# Nanobody replacements against 5-hydroxyisourate hydrolase

The target was 5-hydroxyisourate hydrolase.

Target sequence: MTKSFIALSSLFIASATFAQTNPLSVHVLNLETGLPSSQVEVVLEKNTNNQWVKLNQQVTDSNGRITALYPENKKLEQGVYKVTFKTEEWFKKNKQQTFFSEVPVIFKVDGSVNHYHIPLLLSPYGYSTYRGN

Starting nanobody, with both chains numbered sequentially: QVQLVESGGGLVQPGGSLRLSCAASGFTFSKYLMTWVRQAPGKGPEWIATILASGTLLYDDSTKGRFTISRDNAKNTLYLQMTSLKPEDTALYYCAKLNDSYDPDSEESPDYRGPGTQVTVSS

The predicted pose of the binder on its target:
Amino acid sequence: MTKSFIALSSLFIASATFAQTNPLSVHVLNLETGLPSSQVEVVLEKNTNNQWVKLNQQVTDSNGRITALYPENKKLEQGVYKVTFKTEEWFKKNKQQTFFSEVPVIFKVDGSVNHYHIPLLLSPYGYSTYRGN
Amino acid sequence: QVQLVESGGGLVQPGGSLRLSCAASGFTFSKYLMTWVRQAPGKGPEWIATILASGTLLYDDSTKGRFTISRDNAKNTLYLQMTSLKPEDTALYYCAKLNDSYDPDSEESPDYRGPGTQVTVSS
């Protein structure tokens, strides 16, 4: 009994890991207001055989966030990913013009961490992004 | 309750200097990135600079070299040192607390903006 339980402890740890966090999240902040941007559409793609393959698509919540952008019940695979923020559509809903038609962020997943967070600091004619916590 | 209170604004001649302060309370200051934004009358807001929790600095190109963002985590205070001020720097300056982490369950998570302090640069 205890031998089998010890042998399955790695499975228990893996299950707890999946239950606690999604490996990919984004956050959109409106630099003009200093407040979050709700209802920004974000598309996740992975480069597979030199083609972008869509994995998921969601909109930011009332806090400007998507906390679980990676497909549920899938382990984060290494590779090159793209998150595309559909920012022009968002600015149009707010009757504003913008320079960028969308904001793609391409990044590598190399297995060194188990969470990736991508904040986007957004204005109509500029943006900043970086690997967040 | 999260509070941000800006101070240090005022009337200054072109070429002058000011240091703005943003006093923070109601959250763990060191966990969050902080940002300065300004808004001139009749214009849209304009981002100036951001300092990450890590200490990494981000600047808009138009004020880089003249404006320096810094923070003192022991005093829960954000600063903007402004030099070589020009009439076009006249604006309401406000700070914002931004949560760039993925921890959605933190009650300190909501982004927040202060009411601002007026800077007027006039010859």

Every structure and binding outcome here came from computation, not from experiment.

## 1. Positions 35 and 99

The first candidate carried isoleucine in place of Thr35 in the binder's CDR1 and glutamine in place of Asn99 in CDR3. Computed binding stayed about level. Neither this candidate nor the starting nanobody could be placed reliably on the target, so there were no contacts to compare. The starting design remained the parent sequence.

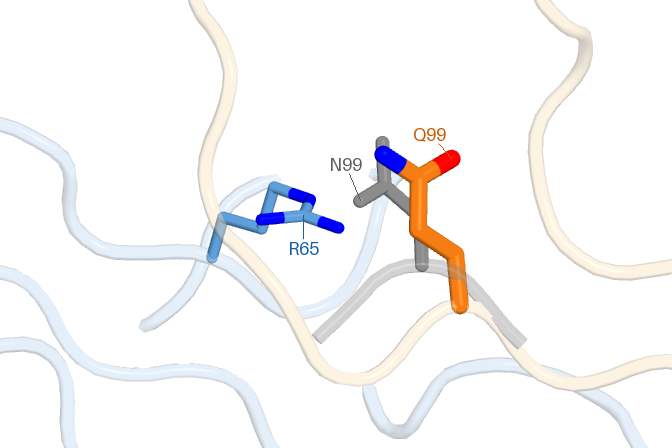
Glutamine in place of Asn99 is shown with target Arg65, with the old side chain gray, the new one orange and the target blue. Throughout, dashed lines are the polar contacts of just the one model drawn; only those that persist from model to model count as bonds in the text.

## 2. Positions 99 and 102

With valine in place of Asn99 and phenylalanine in place of Tyr102, computed binding went down. Both replacements removed polar groups from CDR3, but the binding arrangement stayed uncertain, and no particular contact could be blamed. Neither was kept.

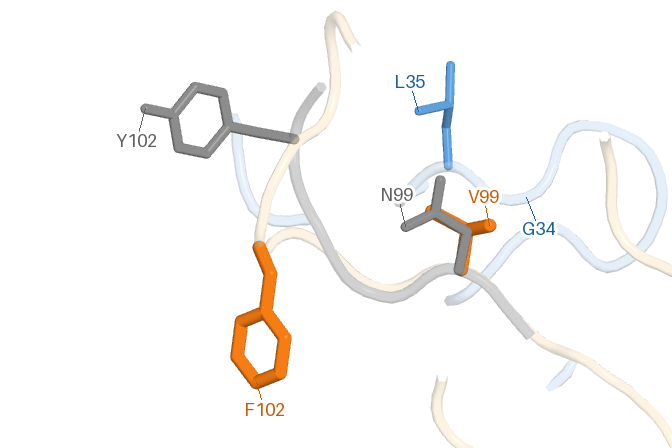
Phenylalanine in place of Tyr102 and valine in place of Asn99 appear with target Gly34 and Leu35, the old binder overlaid on the new pose.

## 3. Positions 101 and 102

Valine in place of Ser101 and histidine in place of Tyr102, both in CDR3, were together predicted to be harmless. This candidate did adopt a defined pose. The backbone of binder Val101 hydrogen-bonded to target Arg65. Binder His102 lay against target Ser25, His115 and His117, hydrogen-bonded to His115 and paired backbone to backbone with Asn133. These contacts did not explain the lack of a gain, and the parent sequence stood.

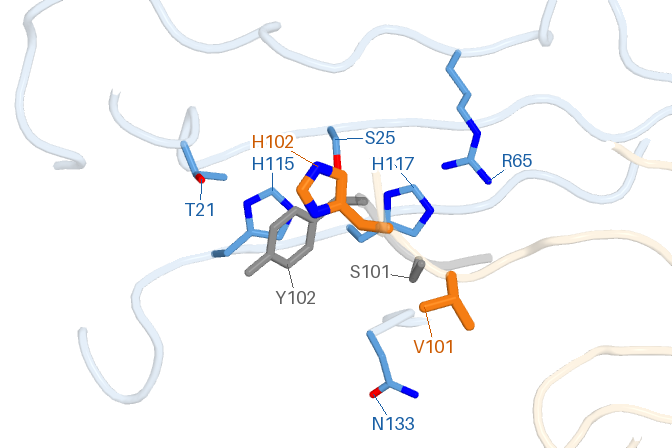
Histidine in place of Tyr102 and valine in place of Ser101 are drawn with target Thr21, Ser25, Arg65, His115, His117 and Asn133.

## 4. Position 100

Proline in place of Asp100 made the modelled interaction weaker and was dropped. Proline removes both the carboxylate and the backbone NH while restricting the shape of a loop. Any of these effects might have hurt CDR3, but without a dependable pose they could not be told apart.

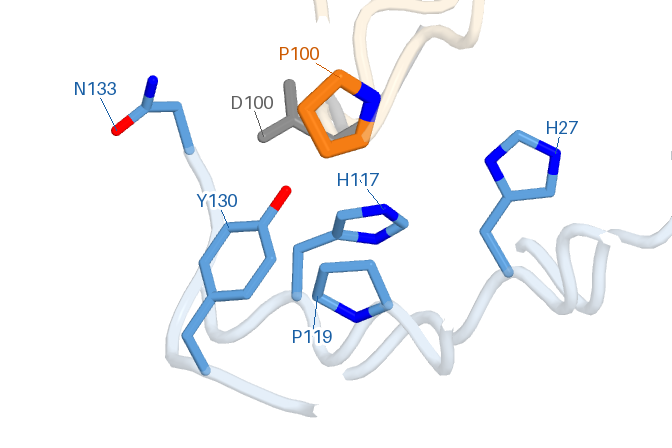
Proline in place of Asp100 is shown with target His27, His117, Pro119, Tyr130 and Asn133.

## 5. Positions 52 and 100

This candidate combined phenylalanine in place of Leu52 in CDR2 with leucine in place of Asp100 in CDR3. Computed binding fell. The added hydrophobic surface did not settle the nanobody onto the target, and the cost could not be assigned to either replacement. The parent sequence was unchanged.

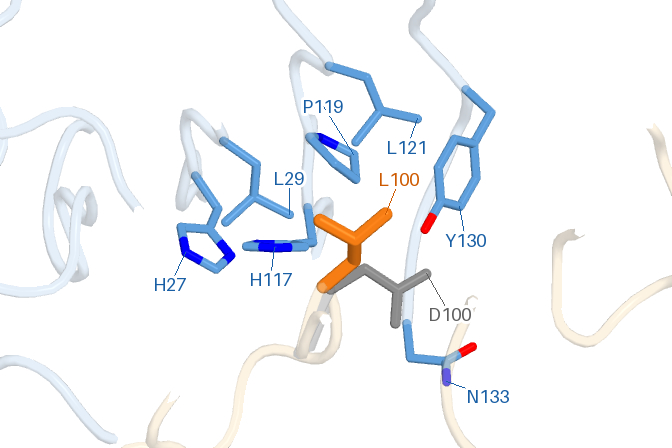
Leucine in place of Asp100 appears with target residues including His27, Pro119, Leu121 and Tyr130.

## 6. Positions 99 and 100

Glutamine in place of Asn99, paired with tyrosine in place of Asp100, was predicted to be harmful and was discarded. The pose again remained unresolved. Candidates with proline, leucine or tyrosine at this CDR3 aspartate had all lost ground, which suggested that its short acidic side chain was useful, although only proline had been tried alone.

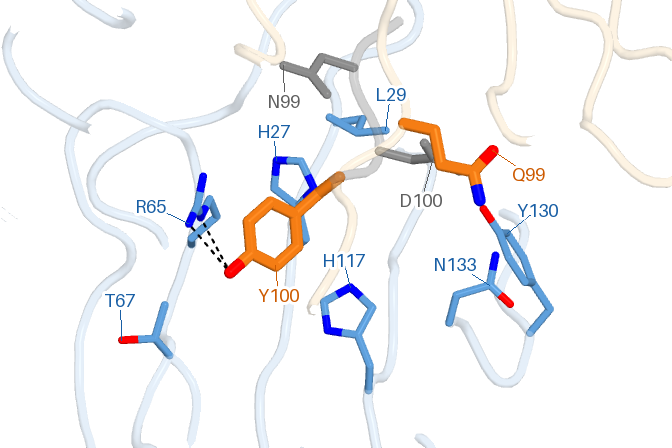
Tyrosine in place of Asp100 and glutamine in place of Asn99 are shown with target residues including His27, Arg65, His117 and Tyr130.

## 7. Positions 98 and 99

With phenylalanine in place of Leu98 and aspartate in place of Asn99, computed binding went up. CDR3 now took a defined position. Binder Phe98 rested against target Leu29, Gly34 and Leu35, while the backbone of binder Asp99 hydrogen-bonded to target His27 and Arg65.

The broad aromatic ring plausibly covered the target's leucines better, and a negative charge should suit the neighborhood of an arginine. The separate contributions were unknown. This candidate became the parent sequence.

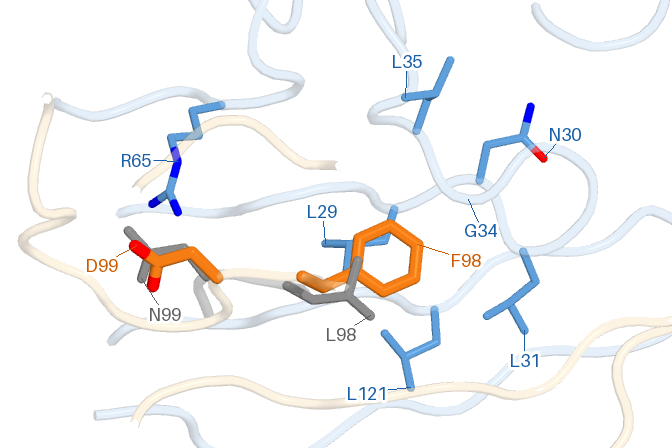
Phenylalanine in place of Leu98 and aspartate in place of Asn99 appear with target residues including Leu29, Gly34, Leu35 and Arg65.

## 8. Positions 58 and 101

Tyrosine in place of Leu58 and lysine in place of Ser101 left the modelled interaction about as strong as before. In CDR2, the leucine had only grazed target Leu121 and Ser128, whereas the tyrosine lay against Ser128 and Tyr130. In CDR3, position 101 kept its backbone hydrogen bond to target Arg65 but lost the one to His117. Binder Asp100 also lost its backbone bond to that histidine, and binder Ala96 left target Gly34. Gains and losses may have cancelled, and the parent sequence was retained.

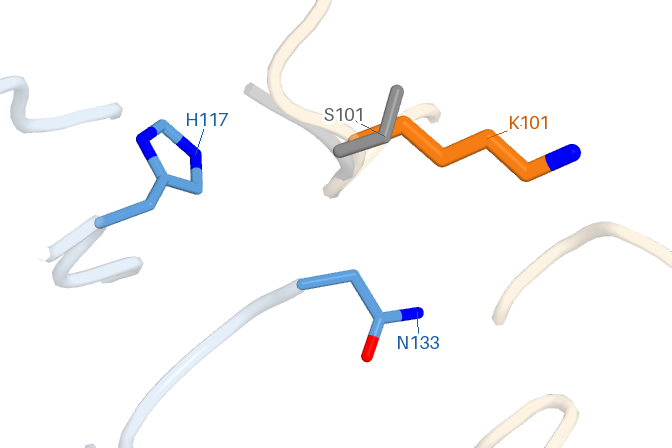
Lysine in place of Ser101 is drawn with target His117 and Asn133.

## 9. Positions 52 and 98

Serine in place of Leu52 and valine in place of Phe98 sent computed binding sharply down. In the parent sequence, Leu52 of CDR2 had contacted target Tyr130, and Phe98 of CDR3 had covered target Leu29, Gly34 and Leu35. With both side chains shortened, no reliable pose remained. Lost hydrophobic packing was the likely cause, though this candidate could not show which position mattered more. It was set aside.

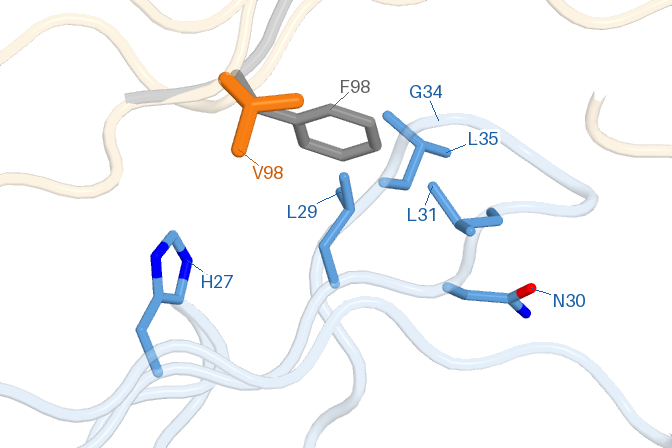
Valine in place of Phe98 is shown with target residues including His27, Leu29, Gly34 and Leu35.

## 10. Position 58

Isoleucine in place of Leu58 in CDR2 was predicted to be harmful. Where leucine had brushed target Leu121 and Ser128, isoleucine packed against Tyr130, and binder Thr50 gained contact with target Leu121. The added contacts did not account for the decline. Branching closer to the backbone may have suited this position poorly, and leucine stayed.

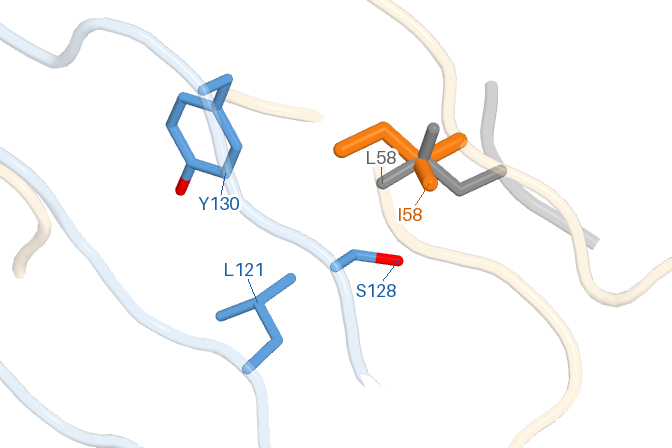
Isoleucine in place of Leu58 appears with target Leu121, Ser128 and Tyr130.

## 11. Position 107

With proline in place of Glu107, the modelled interaction got weaker. Neither residue held a consistent contact with the target, yet the interface shifted elsewhere. Binder Trp47 gained packing and a backbone-to-backbone hydrogen bond with target Glu32, and binder Phe98 reached target Pro36. Meanwhile, binder Pro45 and Ala96 lost their respective contacts with target Glu32 and Gly34. Proline may have reshaped CDR3 enough to change how the nanobody sat. It was not carried forward.

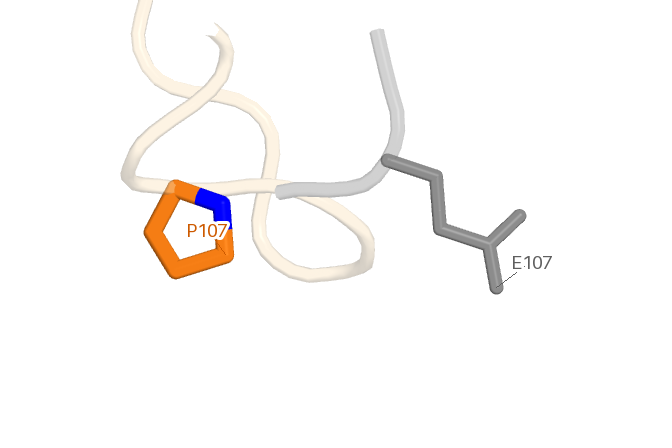
Proline in place of Glu107 is shown with the old binder overlaid on the new pose and no target residue near enough to draw.

## 12. Positions 104 and 110

The next candidate had aspartate in place of Pro104 and glutamine in place of Pro110, both in CDR3. Computed binding rose greatly. Like the proline before it, Asp104 lay against target Arg65, while position 110 made no lasting contact in either form. In the binder's framework, Val37 gained contact with target Thr33 and Arg113 with target Leu35. Binder Asp100 lost its backbone hydrogen bond to target His117.

Removing the prolines may have let the loop and framework settle more closely, and another acid near the target's arginine may have helped. Neither replacement was tested alone, and both entered the parent sequence.

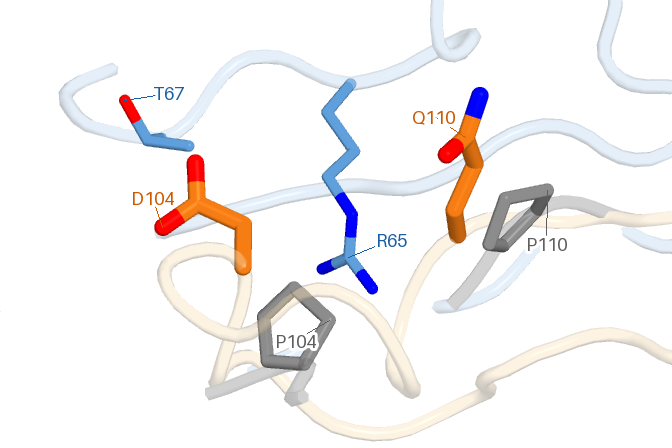
Aspartate in place of Pro104 and glutamine in place of Pro110 are drawn with target Arg65 and Thr67.

## 13. Positions 100 and 109

Leucine in place of Asp100 with glutamate in place of Ser109 was predicted to be very harmful. Binder Asp100 had sat against target Pro119 and Tyr130 and hydrogen-bonded to the tyrosine, whereas binder Ser109 had only skimmed target Arg65. The altered CDR3 gave no trustworthy pose. A leucine side chain cannot make that hydrogen bond, an explanation consistent with the earlier losses at position 100, but the glutamate may also have contributed. Both were rejected.

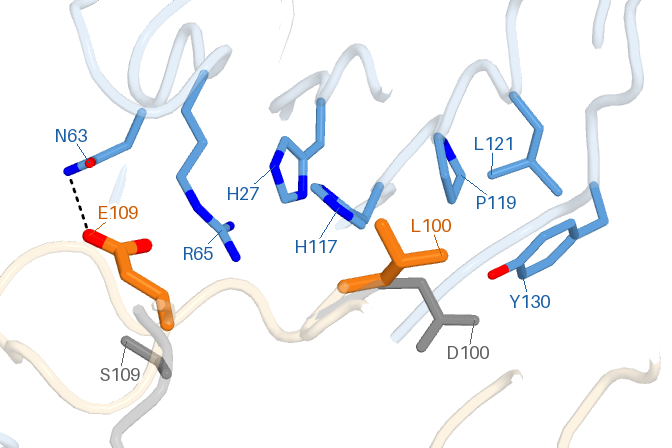
Leucine in place of Asp100 and glutamate in place of Ser109 appear with target residues including Asn63, Arg65, Pro119 and Tyr130.

## 14. Position 98

Valine in place of Phe98, this time alone, made the modelled interaction much weaker. In the current parent sequence, the ring lay across target His27, Val28, Leu29 and Leu121, a largely hydrophobic patch of strand residues. With valine, the nanobody could no longer be placed with confidence. Hydrophobic character alone seemed insufficient, probably because valine lacks the reach and flat face needed to span the patch. Phenylalanine was kept.

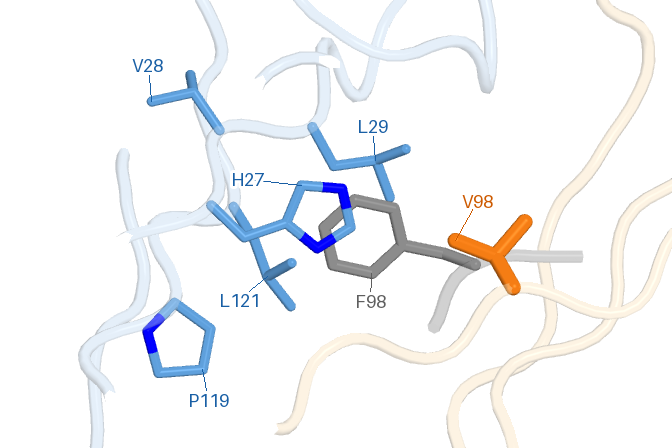
Valine in place of Phe98 is shown with target His27, Val28, Leu29, Pro119 and Leu121.

## 15. Positions 96 and 111

With serine in place of Ala96 and leucine in place of Asp111, at opposite ends of CDR3, computed binding dropped steeply. Alanine had packed against target Gly34, and serine instead hydrogen-bonded to its backbone. Leucine kept the aspartate's contact with target Pro36 and added Gly34 and Leu35, but gave up the hydrogen bond to His27.

Elsewhere, binder Phe98 exchanged target Leu121 for Pro36, binder Pro45 left target Glu32, and binder Asp104 left target Arg65. The new local contacts appeared to come at the expense of the wider fit, and the pair was abandoned.

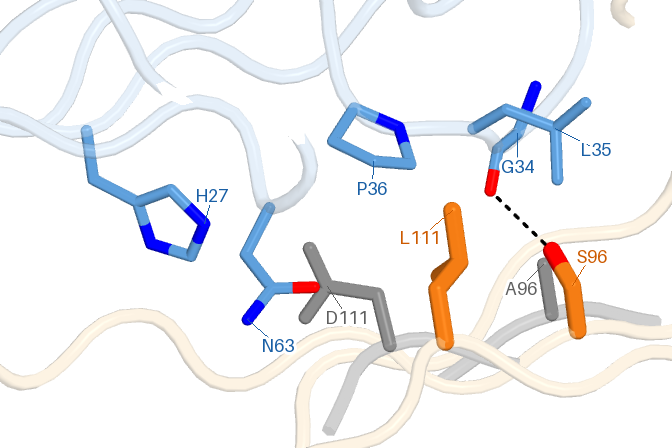
Leucine in place of Asp111 and serine in place of Ala96 are drawn with target His27, Gly34, Leu35, Pro36 and Asn63.

## 16. Positions 98 and 99

Leucine in place of Phe98 and asparagine in place of Asp99 restored the starting residues at these CDR3 positions. The modelled interaction became far weaker, and the pose turned uncertain. The reversal removed both the ring on the target's strands and the charge behind a salt bridge from binder Asp99 to target Arg65. The replacements at 104 and 110 apparently could not compensate, so the parent sequence stood.

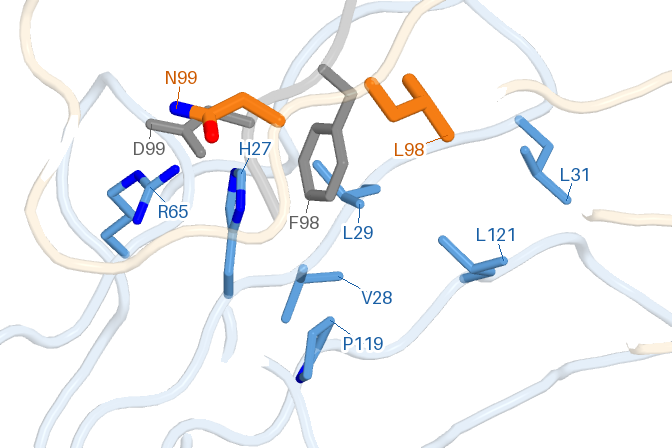
Leucine in place of Phe98 and asparagine in place of Asp99 appear with target residues including His27, Leu29, Arg65 and Leu121.

## 17. Position 56

Phenylalanine in place of Thr56 in CDR2 was predicted to be helpful and was kept. Neither side chain made a persistent contact with the target, so the contacts left the gain unexplained. An indirect effect on the shape of CDR2 was one possibility.

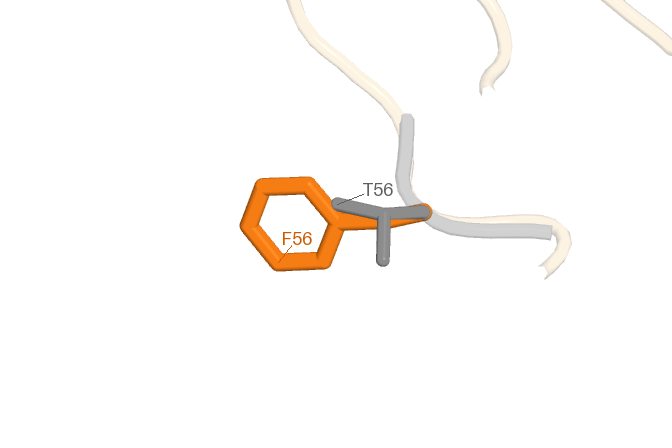
Phenylalanine in place of Thr56 is shown with no target residue close enough to draw.

## The final design

Candidate 17 was the best overall, with computed binding far above that of the start. It carried phenylalanine in place of both Thr56 and Leu98, aspartate in place of both Asn99 and Pro104, and glutamine in place of Pro110.

Final sequence: QVQLVESGGGLVQPGGSLRLSCAASGFTFSKYLMTWVRQAPGKGPEWIATILASGFLLYDDSTKGRFTISRDNAKNTLYLQMTSLKPEDTALYYCAKFDDSYDDDSEESQDYRGPGTQVTVSS

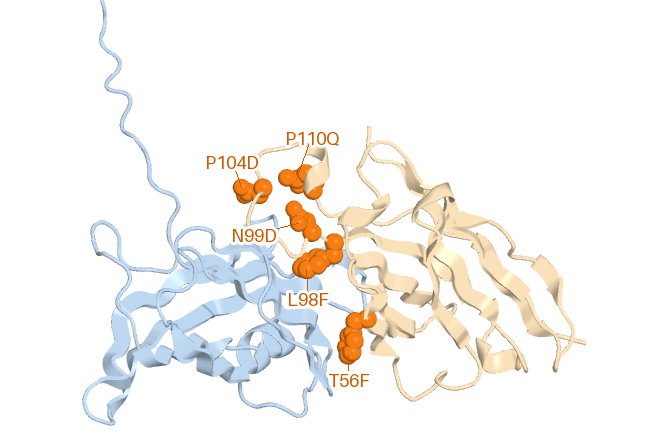
The final complex is shown with the target pale blue, the binder pale orange and the side chains that differ from the start as orange spheres.

## What the predictions favored

The predictions favored a CDR3 with an aromatic anchor among acidic residues. Binder Phe98, on target His27, Val28, Leu29 and Leu121, had the clearest support. Beside it, Asp99 formed a salt bridge with target Arg65, and binder Asp100 hydrogen-bonded to target Tyr130. Binder Asp104 also met target Arg65, and binder Asp111 hydrogen-bonded to target His27. Most evidence for these acids came from paired replacements. The binder's backbone contributed too, bonding at Ser101 to target Arg65 and His117, and at Tyr102 to target Asn133.

Mostly nonpolar contacts surrounded this core. Binder Leu33, Leu52 and Ala96 met target Leu121, Tyr130 and Gly34, respectively, while framework Val37, Pro45, Trp47 and Arg113 held the target's stretch from Leu31 to Leu35. Phenylalanine was also preferred at binder position 56, for no evident reason.

The predictions argued against shrinking binder Phe98 and against trading the CDR3 aspartates for hydrophobic side chains. They also disfavored proline at 100 or 107 and favored replacing the prolines at 104 and 110 together. Extra packing did not reliably raise computed binding, so the safer course was to preserve the aromatic anchor and the polar pairings around it.